Q: What is the target, and where does the binder sit on it?

A: The target is ubiquitin-related modifier 1 from Nematocida. A 78-residue minibinder lays two helices across a site made of hydrophobic strand residues and a neighbouring acidic loop and helix. Every structure and outcome here is a prediction, and none comes from a binding measurement.

Q: The target sequence is: MKVIFRGGLEDNVNSETLLVDIDELKNNLEKFEPCEIVVKDLIYYIERNHLKRDYKHFSTNGELEGGILCIINEVDWDILNEQNTVLNNNDTIHFITTLHGG

The starting binder is: DEKLFEKYFKRAEFWAKILKKMMDSGKASKEDIKLIMKVFKQYMKLLIKMNKKGKYAKKHGKVFKKLLKLYKFLKKLQ

The predicted pose of the binder on its target:
Amino acid sequence: MKVIFRGGLEDNVNSETLLVDIDELKNNLEKFEPCEIVVKDLIYYIERNHLKRDYKHFSTNGELEGGILCIINEVDWDILNEQNTVLNNNDTIHFITTLHGG
Amino acid sequence: DEKLFEKYFKRAEFWAKILKKMMDSGKASKEDIKLIMKVFKQYMKLLIKMNKKGKYAKKHGKVFKKLLKLYKFLKKLQ
């Protein structure tokens, strides 16, 4: 899957565009059973692996901080299932902040 | 139903504000602006379809008319 950071988030991540494989994500989160991957899992993965060390304003316990928006395949996640939206390797996810980092 | 219309209406207003900020700032890429336009248009398509039953937009008349003007303007730009 392709993950893109915008609106000022790109200054606080290690790469403004990430390519994330679902099997790698499962291994990182130690999800060894057959399971669906949801946006909350991706948020944990980003929190662990792709934020700059001093940046604390992306998420807490897999929940996005206020002012951060999520678009999945050009659809606002609010129309979908929010953090419980199922993800696939073909998906494109944008995270956009309306805030400038901390 | 009315709860869903209210949710999408507030969300459409929110995305319209974001779009205007991005356009006014001059810092957003054309690709980012197109993405936000698509998101706003999706909400407007839903709201227009839901409002064909006639009653939901009357409560929000002035604001809904402003959103419709923006939607029509954005369609002309394409």

Which residues meet?

A: On the binder's first helix, Lys7 and Arg11 form salt bridges with target Asp78, and Arg11 also pairs with Asp76. Phe14 and Trp15 cover target Leu69, Trp15 also touches Ile71 and hydrogen-bonds to Asp76, and Ile18 meets target Thr98.

On the second helix, Asp32 pairs with target Arg6 and Lys38 with target Glu74. Leu35 nestles among target Ile71, Glu74 and His94, with Val39 also against Ile71. Tyr43 hydrogen-bonds to target Asp76 and joins Leu46 against target Ile79.

Q: What happens with Arg11Lys and Leu35Phe in the binder?

A: The variant ranks far worse than the starting design, which remains the baseline. The model cannot place it reliably, so its contacts are unknown. Lysine may not span target Asp76 and Asp78 as arginine does, and phenylalanine may crowd the space beside Ile71 and His94.

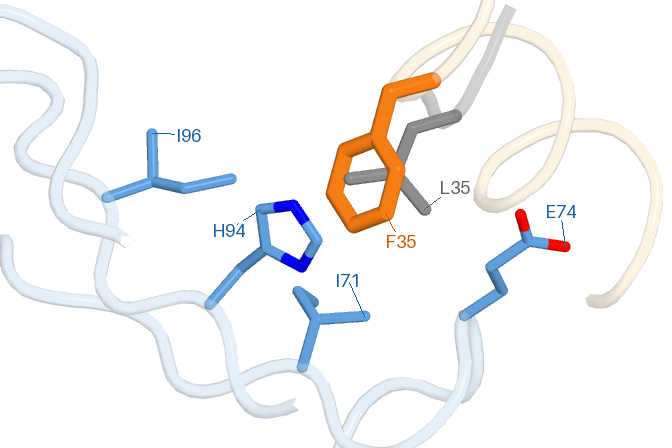
Leu35Phe beside target Ile71, Glu74, His94 and Ile96, with the old side chain gray, the new one orange and target residues blue. Throughout, dashed lines are the polar contacts of just the one model drawn; the description keeps to bonds found in a majority of the models.

Q: And Ile18Val, Asp32Ala, Leu35Arg and Val39Ala?

A: This is a far poorer predicted binder, with no dependable bound arrangement. Alanine cannot keep the salt bridge to target Arg6, and the two second-helix side chains covering target Ile71 become charged or very small. Lost hydrophobic cover is a plausible cause.

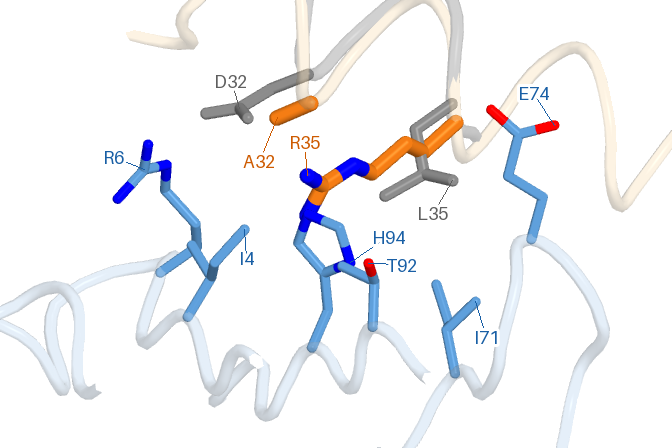
Leu35Arg and Asp32Ala, overlaid on the baseline pose, near target Arg6, Ile71, Glu74 and His94.

Q: What about Lys7Ser, Leu35His and Tyr43Leu?

A: By the model, the variant is far less likely to bind, and its position is uncertain. Serine gives up the charge facing target Asp78, leucine lacks the hydroxyl that bonds to Asp76, and histidine puts a polar ring by Ile71. Any of these could contribute.

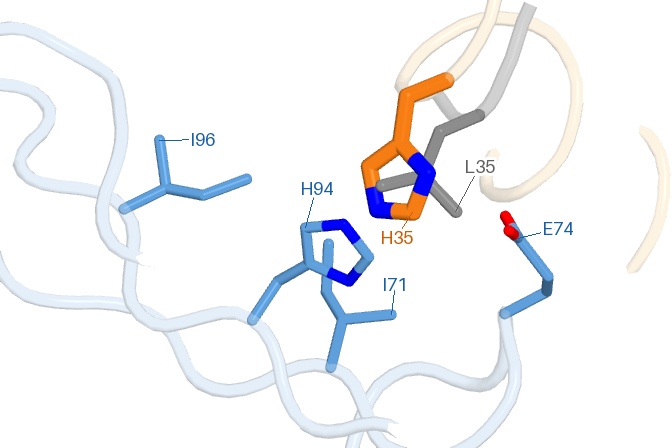
Leu35His with target Ile71, Glu74, His94 and Ile96.

Q: How do Lys7Arg, Ile18Val, Val39Ile and Gln42His fare?

A: They give a better predicted binder, which becomes the baseline. Arg7 keeps the salt bridge to target Asp78 and adds a hydrogen bond to its backbone. His42 rests against target Val75, which glutamine only grazed. Val18 and Ile39 keep their partners, target Thr98 and Ile71, while binder Lys21 gains contact with target His100. The added contacts may explain the gain, but no substitution can be singled out.

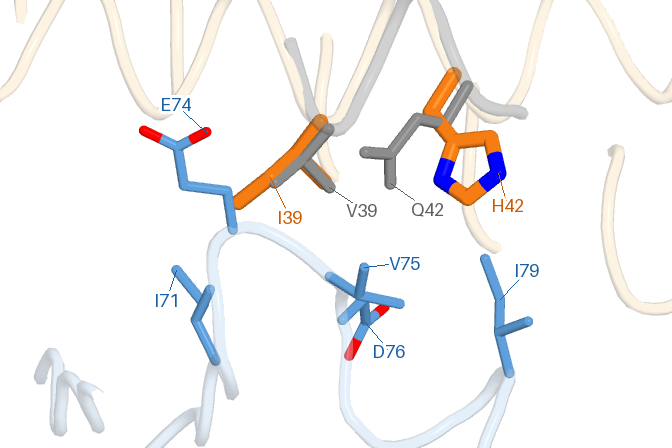
Val39Ile and Gln42His near target Ile71, Glu74, Val75 and Ile79.

Q: What do Leu35Lys and Leu46His do to that baseline?

A: The variant is expected to be a much weaker binder, and no trustworthy complex emerges. Leu46 only brushes target Ile79 in this baseline, whereas Leu35 sits against Ile71, Glu74 and His94. A charge at position 35 is therefore the likelier problem, even with a glutamate nearby.

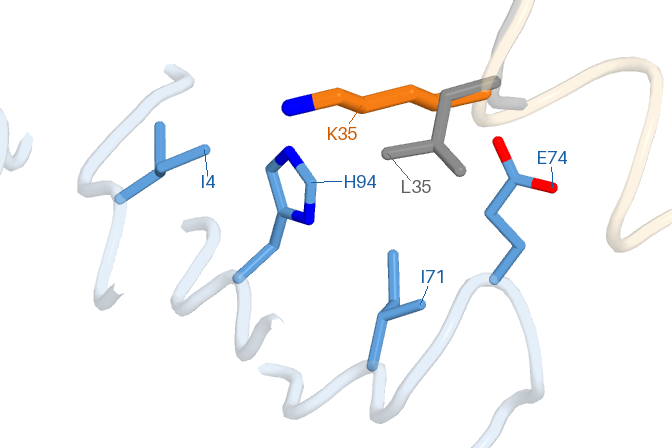
Leu35Lys, overlaid on the baseline pose, with target Ile4, Ile71, Glu74 and His94.

Q: And Arg7His, Leu35Ala and Ile39Phe?

A: That combination ranks far worse and has no reliable placement. Histidine, shorter and mostly neutral, is unlikely to reproduce arginine's bonds to target Asp78. Around target Ile71, alanine may leave a gap that a rigid ring one helical turn away cannot fill.

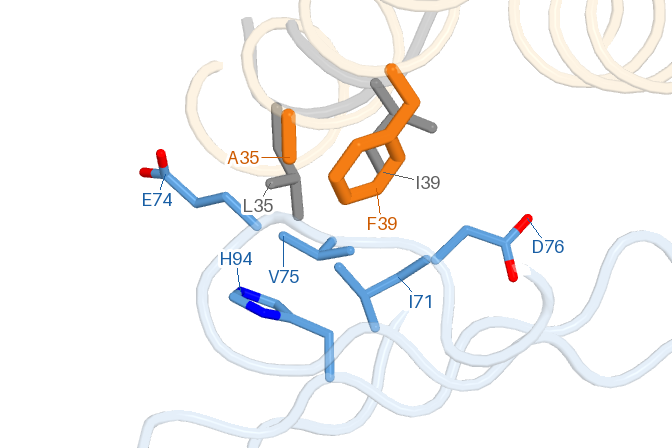
Ile39Phe and Leu35Ala near target Ile71, Glu74, Val75 and His94.

Q: What comes of Phe14Leu with Trp15Tyr?

A: This variant is more likely to bind, by the model, and both substitutions enter the baseline. The smaller side chains still cover target Leu69. Tyr15 loses tryptophan's contact with target Ile71 but preserves the hydrogen bond to Asp76, and binder His42 shifts from target Val75 to Ile79. Less bulk may let the helix settle more comfortably, though the contacts do not clearly explain the gain.

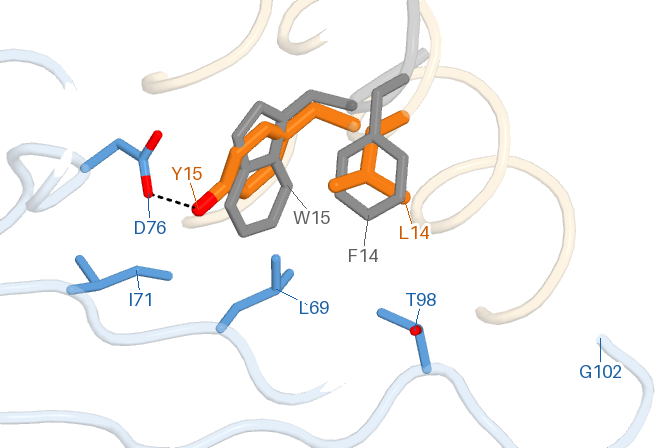
Trp15Tyr and Phe14Leu with target Leu69, Ile71, Asp76 and Thr98.

Q: How about Tyr8His, Tyr15Ile and Tyr43Pro?

A: The result is a poorer predicted binder. His8 lets go of target Ile79, Ile15 keeps Leu69 but cannot bond to Asp76, and Pro43 loses both Asp76 and Ile79. Proline may also distort the second helix. New first-helix contacts with target Gly7, Gly67 and Leu69 apparently do not compensate.

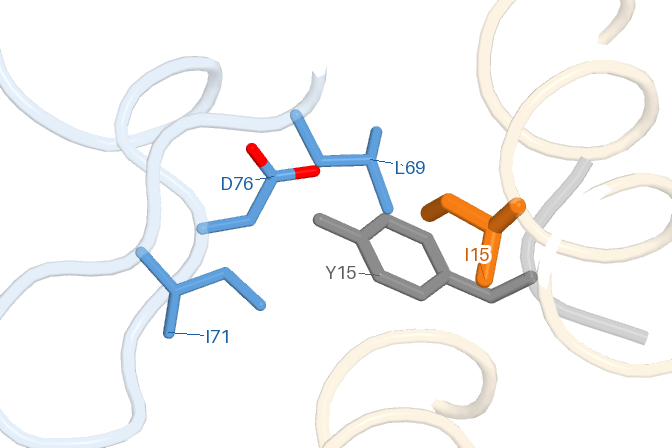
Tyr15Ile beside target Leu69, Ile71 and Asp76.

Q: And Arg11Phe, Tyr15Ser and Ile39Val?

A: It ranks far worse, without a credible bound structure. Phenylalanine cannot form the salt bridge to target Asp76, and serine is probably too short to bridge Leu69 and Asp76, so that aspartate may lose partners on both counts. Valine merely restores the starting residue against Ile71.

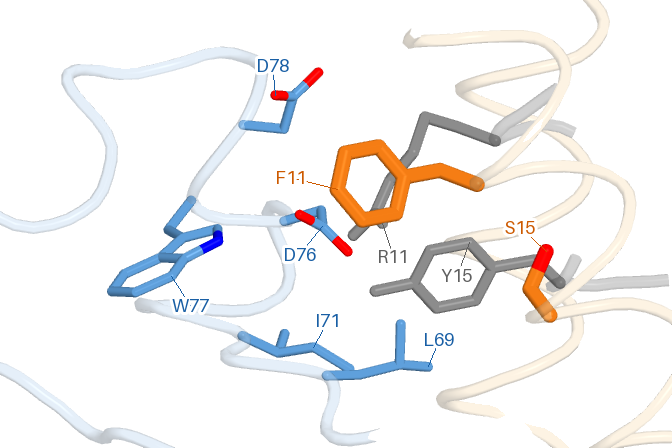
Arg11Phe and Tyr15Ser near target Leu69, Asp76 and Asp78.

Q: What is the effect of Lys21Ser and Asp32Glu?

A: The ranking is about the same, so the baseline stays. Glu32 keeps the negative charge and the salt bridge to target Arg6 despite its extra length. Ser21 drops the contact with target His100, which suggests that this contact contributes little.

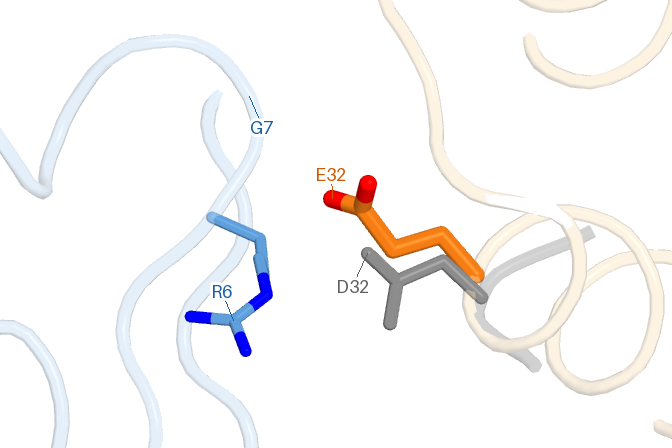
Asp32Glu with target Arg6 and Gly7.

Q: What about Val18Asn, Lys21Thr and Lys38His?

A: Predicted binding is essentially unchanged, and these are not carried forward. Asn18 stays on target Thr98, adds a hydrogen bond to it and reaches Leu69, while Thr21 moves from target His100 to Thr98. His38 trades the salt bridge with target Glu74 for a bond to its backbone, and binder Ile39 gains contact with Glu74 and Val75. Gains and losses may simply cancel.

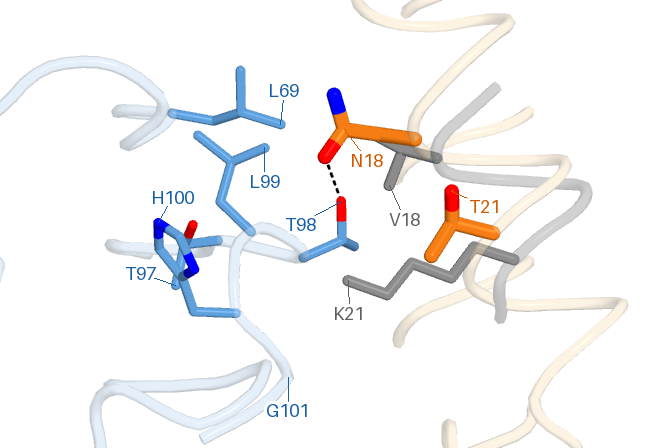
Val18Asn and Lys21Thr near target Leu69, Thr98 and His100.

Q: How does Met22Arg with Tyr43His compare?

A: It is expected to be a weaker binder. Met22 hardly reaches target Ile96, whereas Arg22 hydrogen-bonds to the backbone of Thr97. His43 still lies against target Asp76 and Ile79 but lacks tyrosine's hydrogen bond, a plausible cost. Elsewhere, binder Arg7 loses a salt bridge to target Glu82, and Leu14 slides from target Leu69 to Thr98.

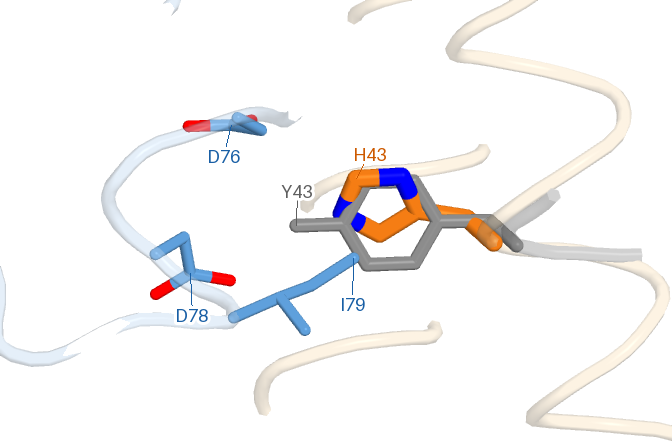
Tyr43His beside target Asp76, Asp78 and Ile79.

Q: And Arg7Val, Arg11Lys, Leu35Ala and Tyr43Phe?

A: The model finds this variant far less likely to bind and cannot settle where it sits. Valine removes the charge paired with target Asp78 and Glu82, while lysine and phenylalanine alter the partners of Asp76. Alanine also shrinks the side chain covering Ile71, so the damage may be spread across the site.

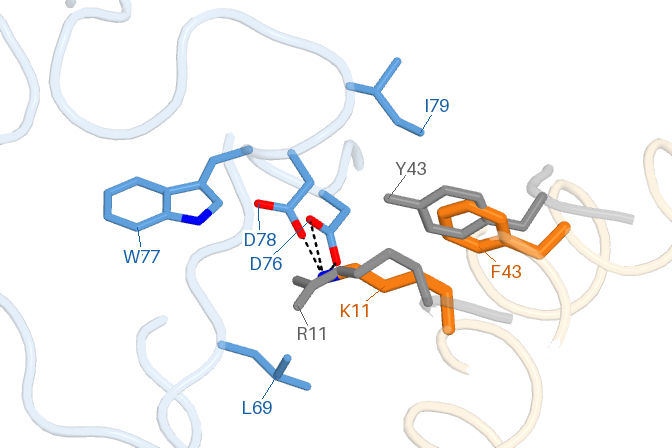
Arg11Lys and Tyr43Phe near target Asp76, Asp78 and Ile79.

Q: What happens with Leu14Tyr, Ile39Val and Lys41Phe?

A: The variant ranks better and becomes the baseline. Tyr14 keeps the contact with target Leu69 and adds a hydrogen bond to Thr98, suiting a spot where nonpolar and polar surfaces meet. Val39 still touches target Ile71, and binder His42 regains target Val75. Position 41 has no lasting target contact before or after. The new hydrogen bond is an attractive explanation, although its effect is not isolated.

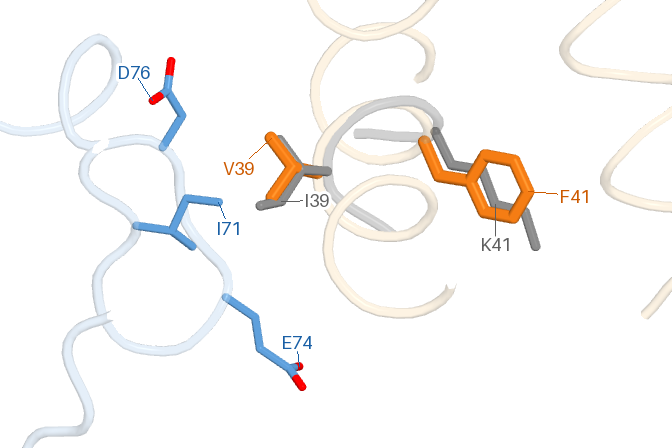
Ile39Val and Lys41Phe with target Ile71, Glu74 and Asp76.

Q: How about Lys21Arg, Ser29Pro and His42Thr?

A: This is a comparable predicted binder, leaving the baseline in place. Position 21 loses a faint contact with target Gly101, and loop position 29 only skims target Arg6 either way. Thr42 gives up target Val75 and most of its contact with Ile79, so histidine's packing there seems dispensable.

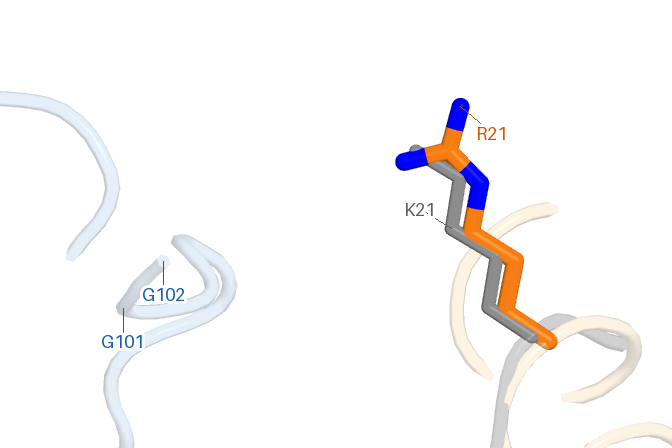
Lys21Arg near target Gly101 and Gly102.

Q: What do Tyr8Gln, Tyr15Ile and Asp32Ala do?

A: They leave the design about as likely to bind, by the model, and are not kept. Ile15 holds target Leu69 without bonding to Asp76, and Ala32 touches target Arg6 without a salt bridge. Gln8 scarcely reaches target Ile79, which Leu46 also releases, while binder Ile36 gains target Ile96. Those polar bonds appear expendable here. Unlike the earlier Tyr15Ile variant, this one retains Tyr43, which may explain the milder result.

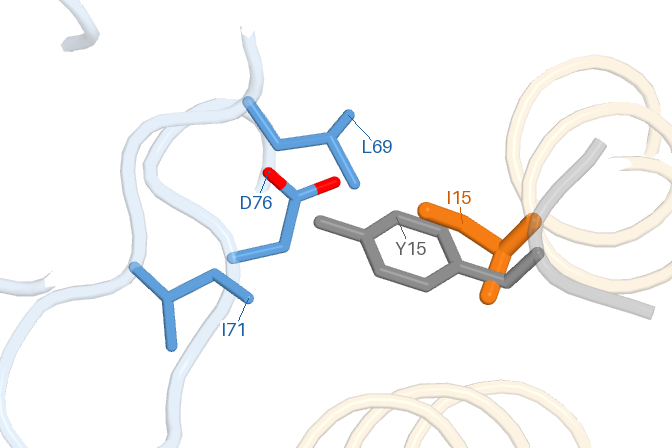
Tyr15Ile with target Leu69, Ile71 and Asp76.

Q: And Arg11Ala with Tyr15Arg?

A: That pair makes a poorer predicted binder. Arg15 stays against target Leu69 and takes over the salt bridge to Asp76, but Ala11 only grazes Asp78. Binder Arg7 also loses its bridge to Asp78 and His42 leaves target Val75, though Lys21 picks up target Thr98. Moving the charge one turn along the helix seems to leave Asp78 unattended.

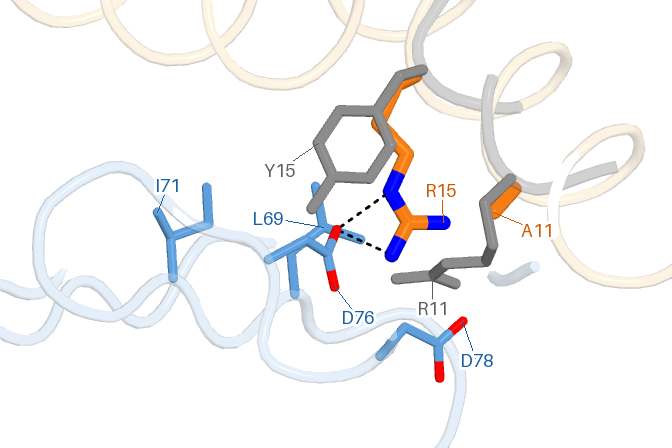
Tyr15Arg and Arg11Ala near target Leu69, Asp76 and Asp78.

Q: How do Asp32Asn, Tyr43Arg and Leu46Phe fare?

A: The variant ranks far worse. Arg43 forms salt bridges with target Asp76 and Asp78, and binder Arg11 gains one with Asp78, but Arg7 loses its bridges to Asp78 and Glu82. Target Ile79 loses the tyrosine ring and is hardly reached by Phe46. Neutral Asn32 touches target Arg6 without pairing charges, and His42 leaves target Val75. The arginines may be competing for the same acids at the expense of hydrophobic packing.

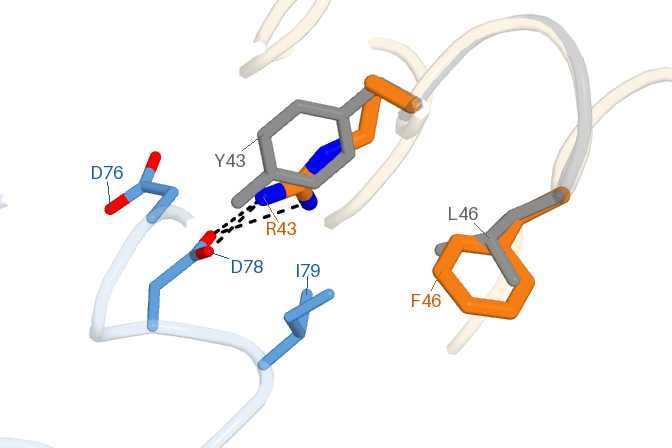
Tyr43Arg and Leu46Phe beside target Asp76, Asp78 and Ile79.

Q: What about Arg7Glu, Tyr15Val and Leu46Gln?

A: A much weaker binder is expected. Glu7 loses the bridges to target Asp78 and Glu82, which probably repel it. Val15 only skims target Leu69 and Asp76, and Gln46 leaves Ile79. Binder Tyr14 redirects its hydrogen bond from target Thr98 to the Gly67 backbone, Lys21 meets Thr98, and His42 loses target Val75, suggesting a broader shift.

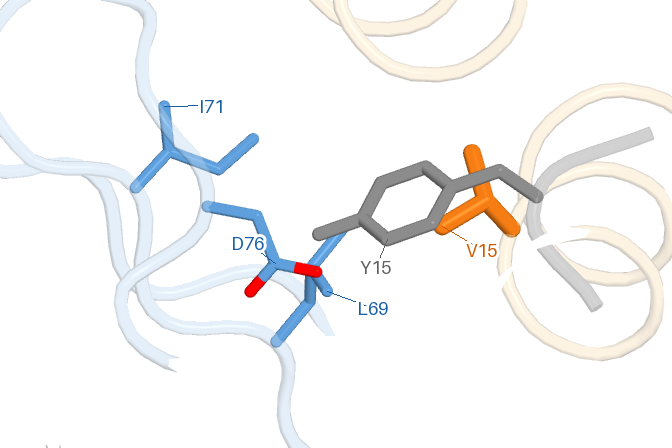
Tyr15Val with target Leu69, Ile71 and Asp76.

Q: Which design is best overall?

A: It is the baseline reached with Leu14Tyr, Ile39Val and Lys41Phe, a far better predicted binder than the start. Its net substitutions are Lys7Arg, Phe14Tyr, Trp15Tyr, Ile18Val, Lys41Phe and Gln42His, and its interface is modelled with confidence.

Its sequence is: DEKLFERYFKRAEYYAKVLKKMMDSGKASKEDIKLIMKVFFHYMKLLIKMNKKGKYAKKHGKVFKKLLKLYKFLKKLQ

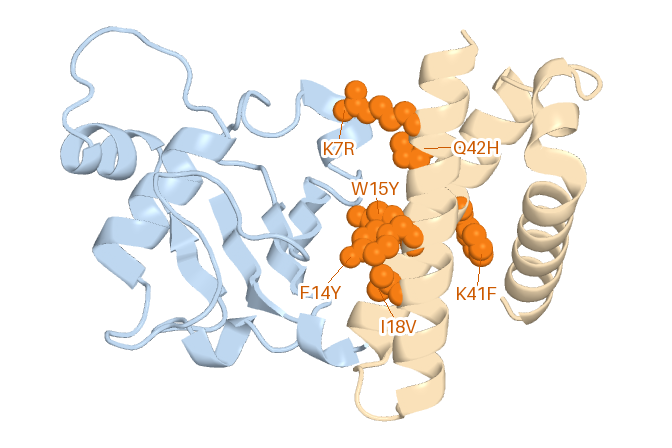
The final complex, with the target pale blue, the binder pale orange and side chains that differ from the start as orange spheres.

Q: What does this target want from a binder?

A: The predictions favor a fitted hydrophobic centre bordered by positive charges and hydrogen-bond donors. Because substitutions always come in groups, each position's role is an inference.

At the centre, they favor binder Leu35 against target Ile71, Glu74 and His94, supported by valine or isoleucine at 39. Every variant that makes position 35 aromatic, charged or small ranks far worse. They also favor Tyr43, which both covers target Ile79 and bonds to Asp76; every variant replacing it ranks worse or far worse.

On the first helix, the predictions favor arginines at 7 and 11 facing target Asp76, Asp78 and Glu82. Positions 14 and 15 need enough nonpolar bulk to cover target Leu69, and the best design uses tyrosines that also hydrogen-bond. Binder positions 18, 21, 32, 38 and 42 appear more tolerant.

The changes to avoid are replacing Leu35 or Tyr43, removing or reversing the charge at 7 or 11, and trading hydrophobic packing for salt bridges.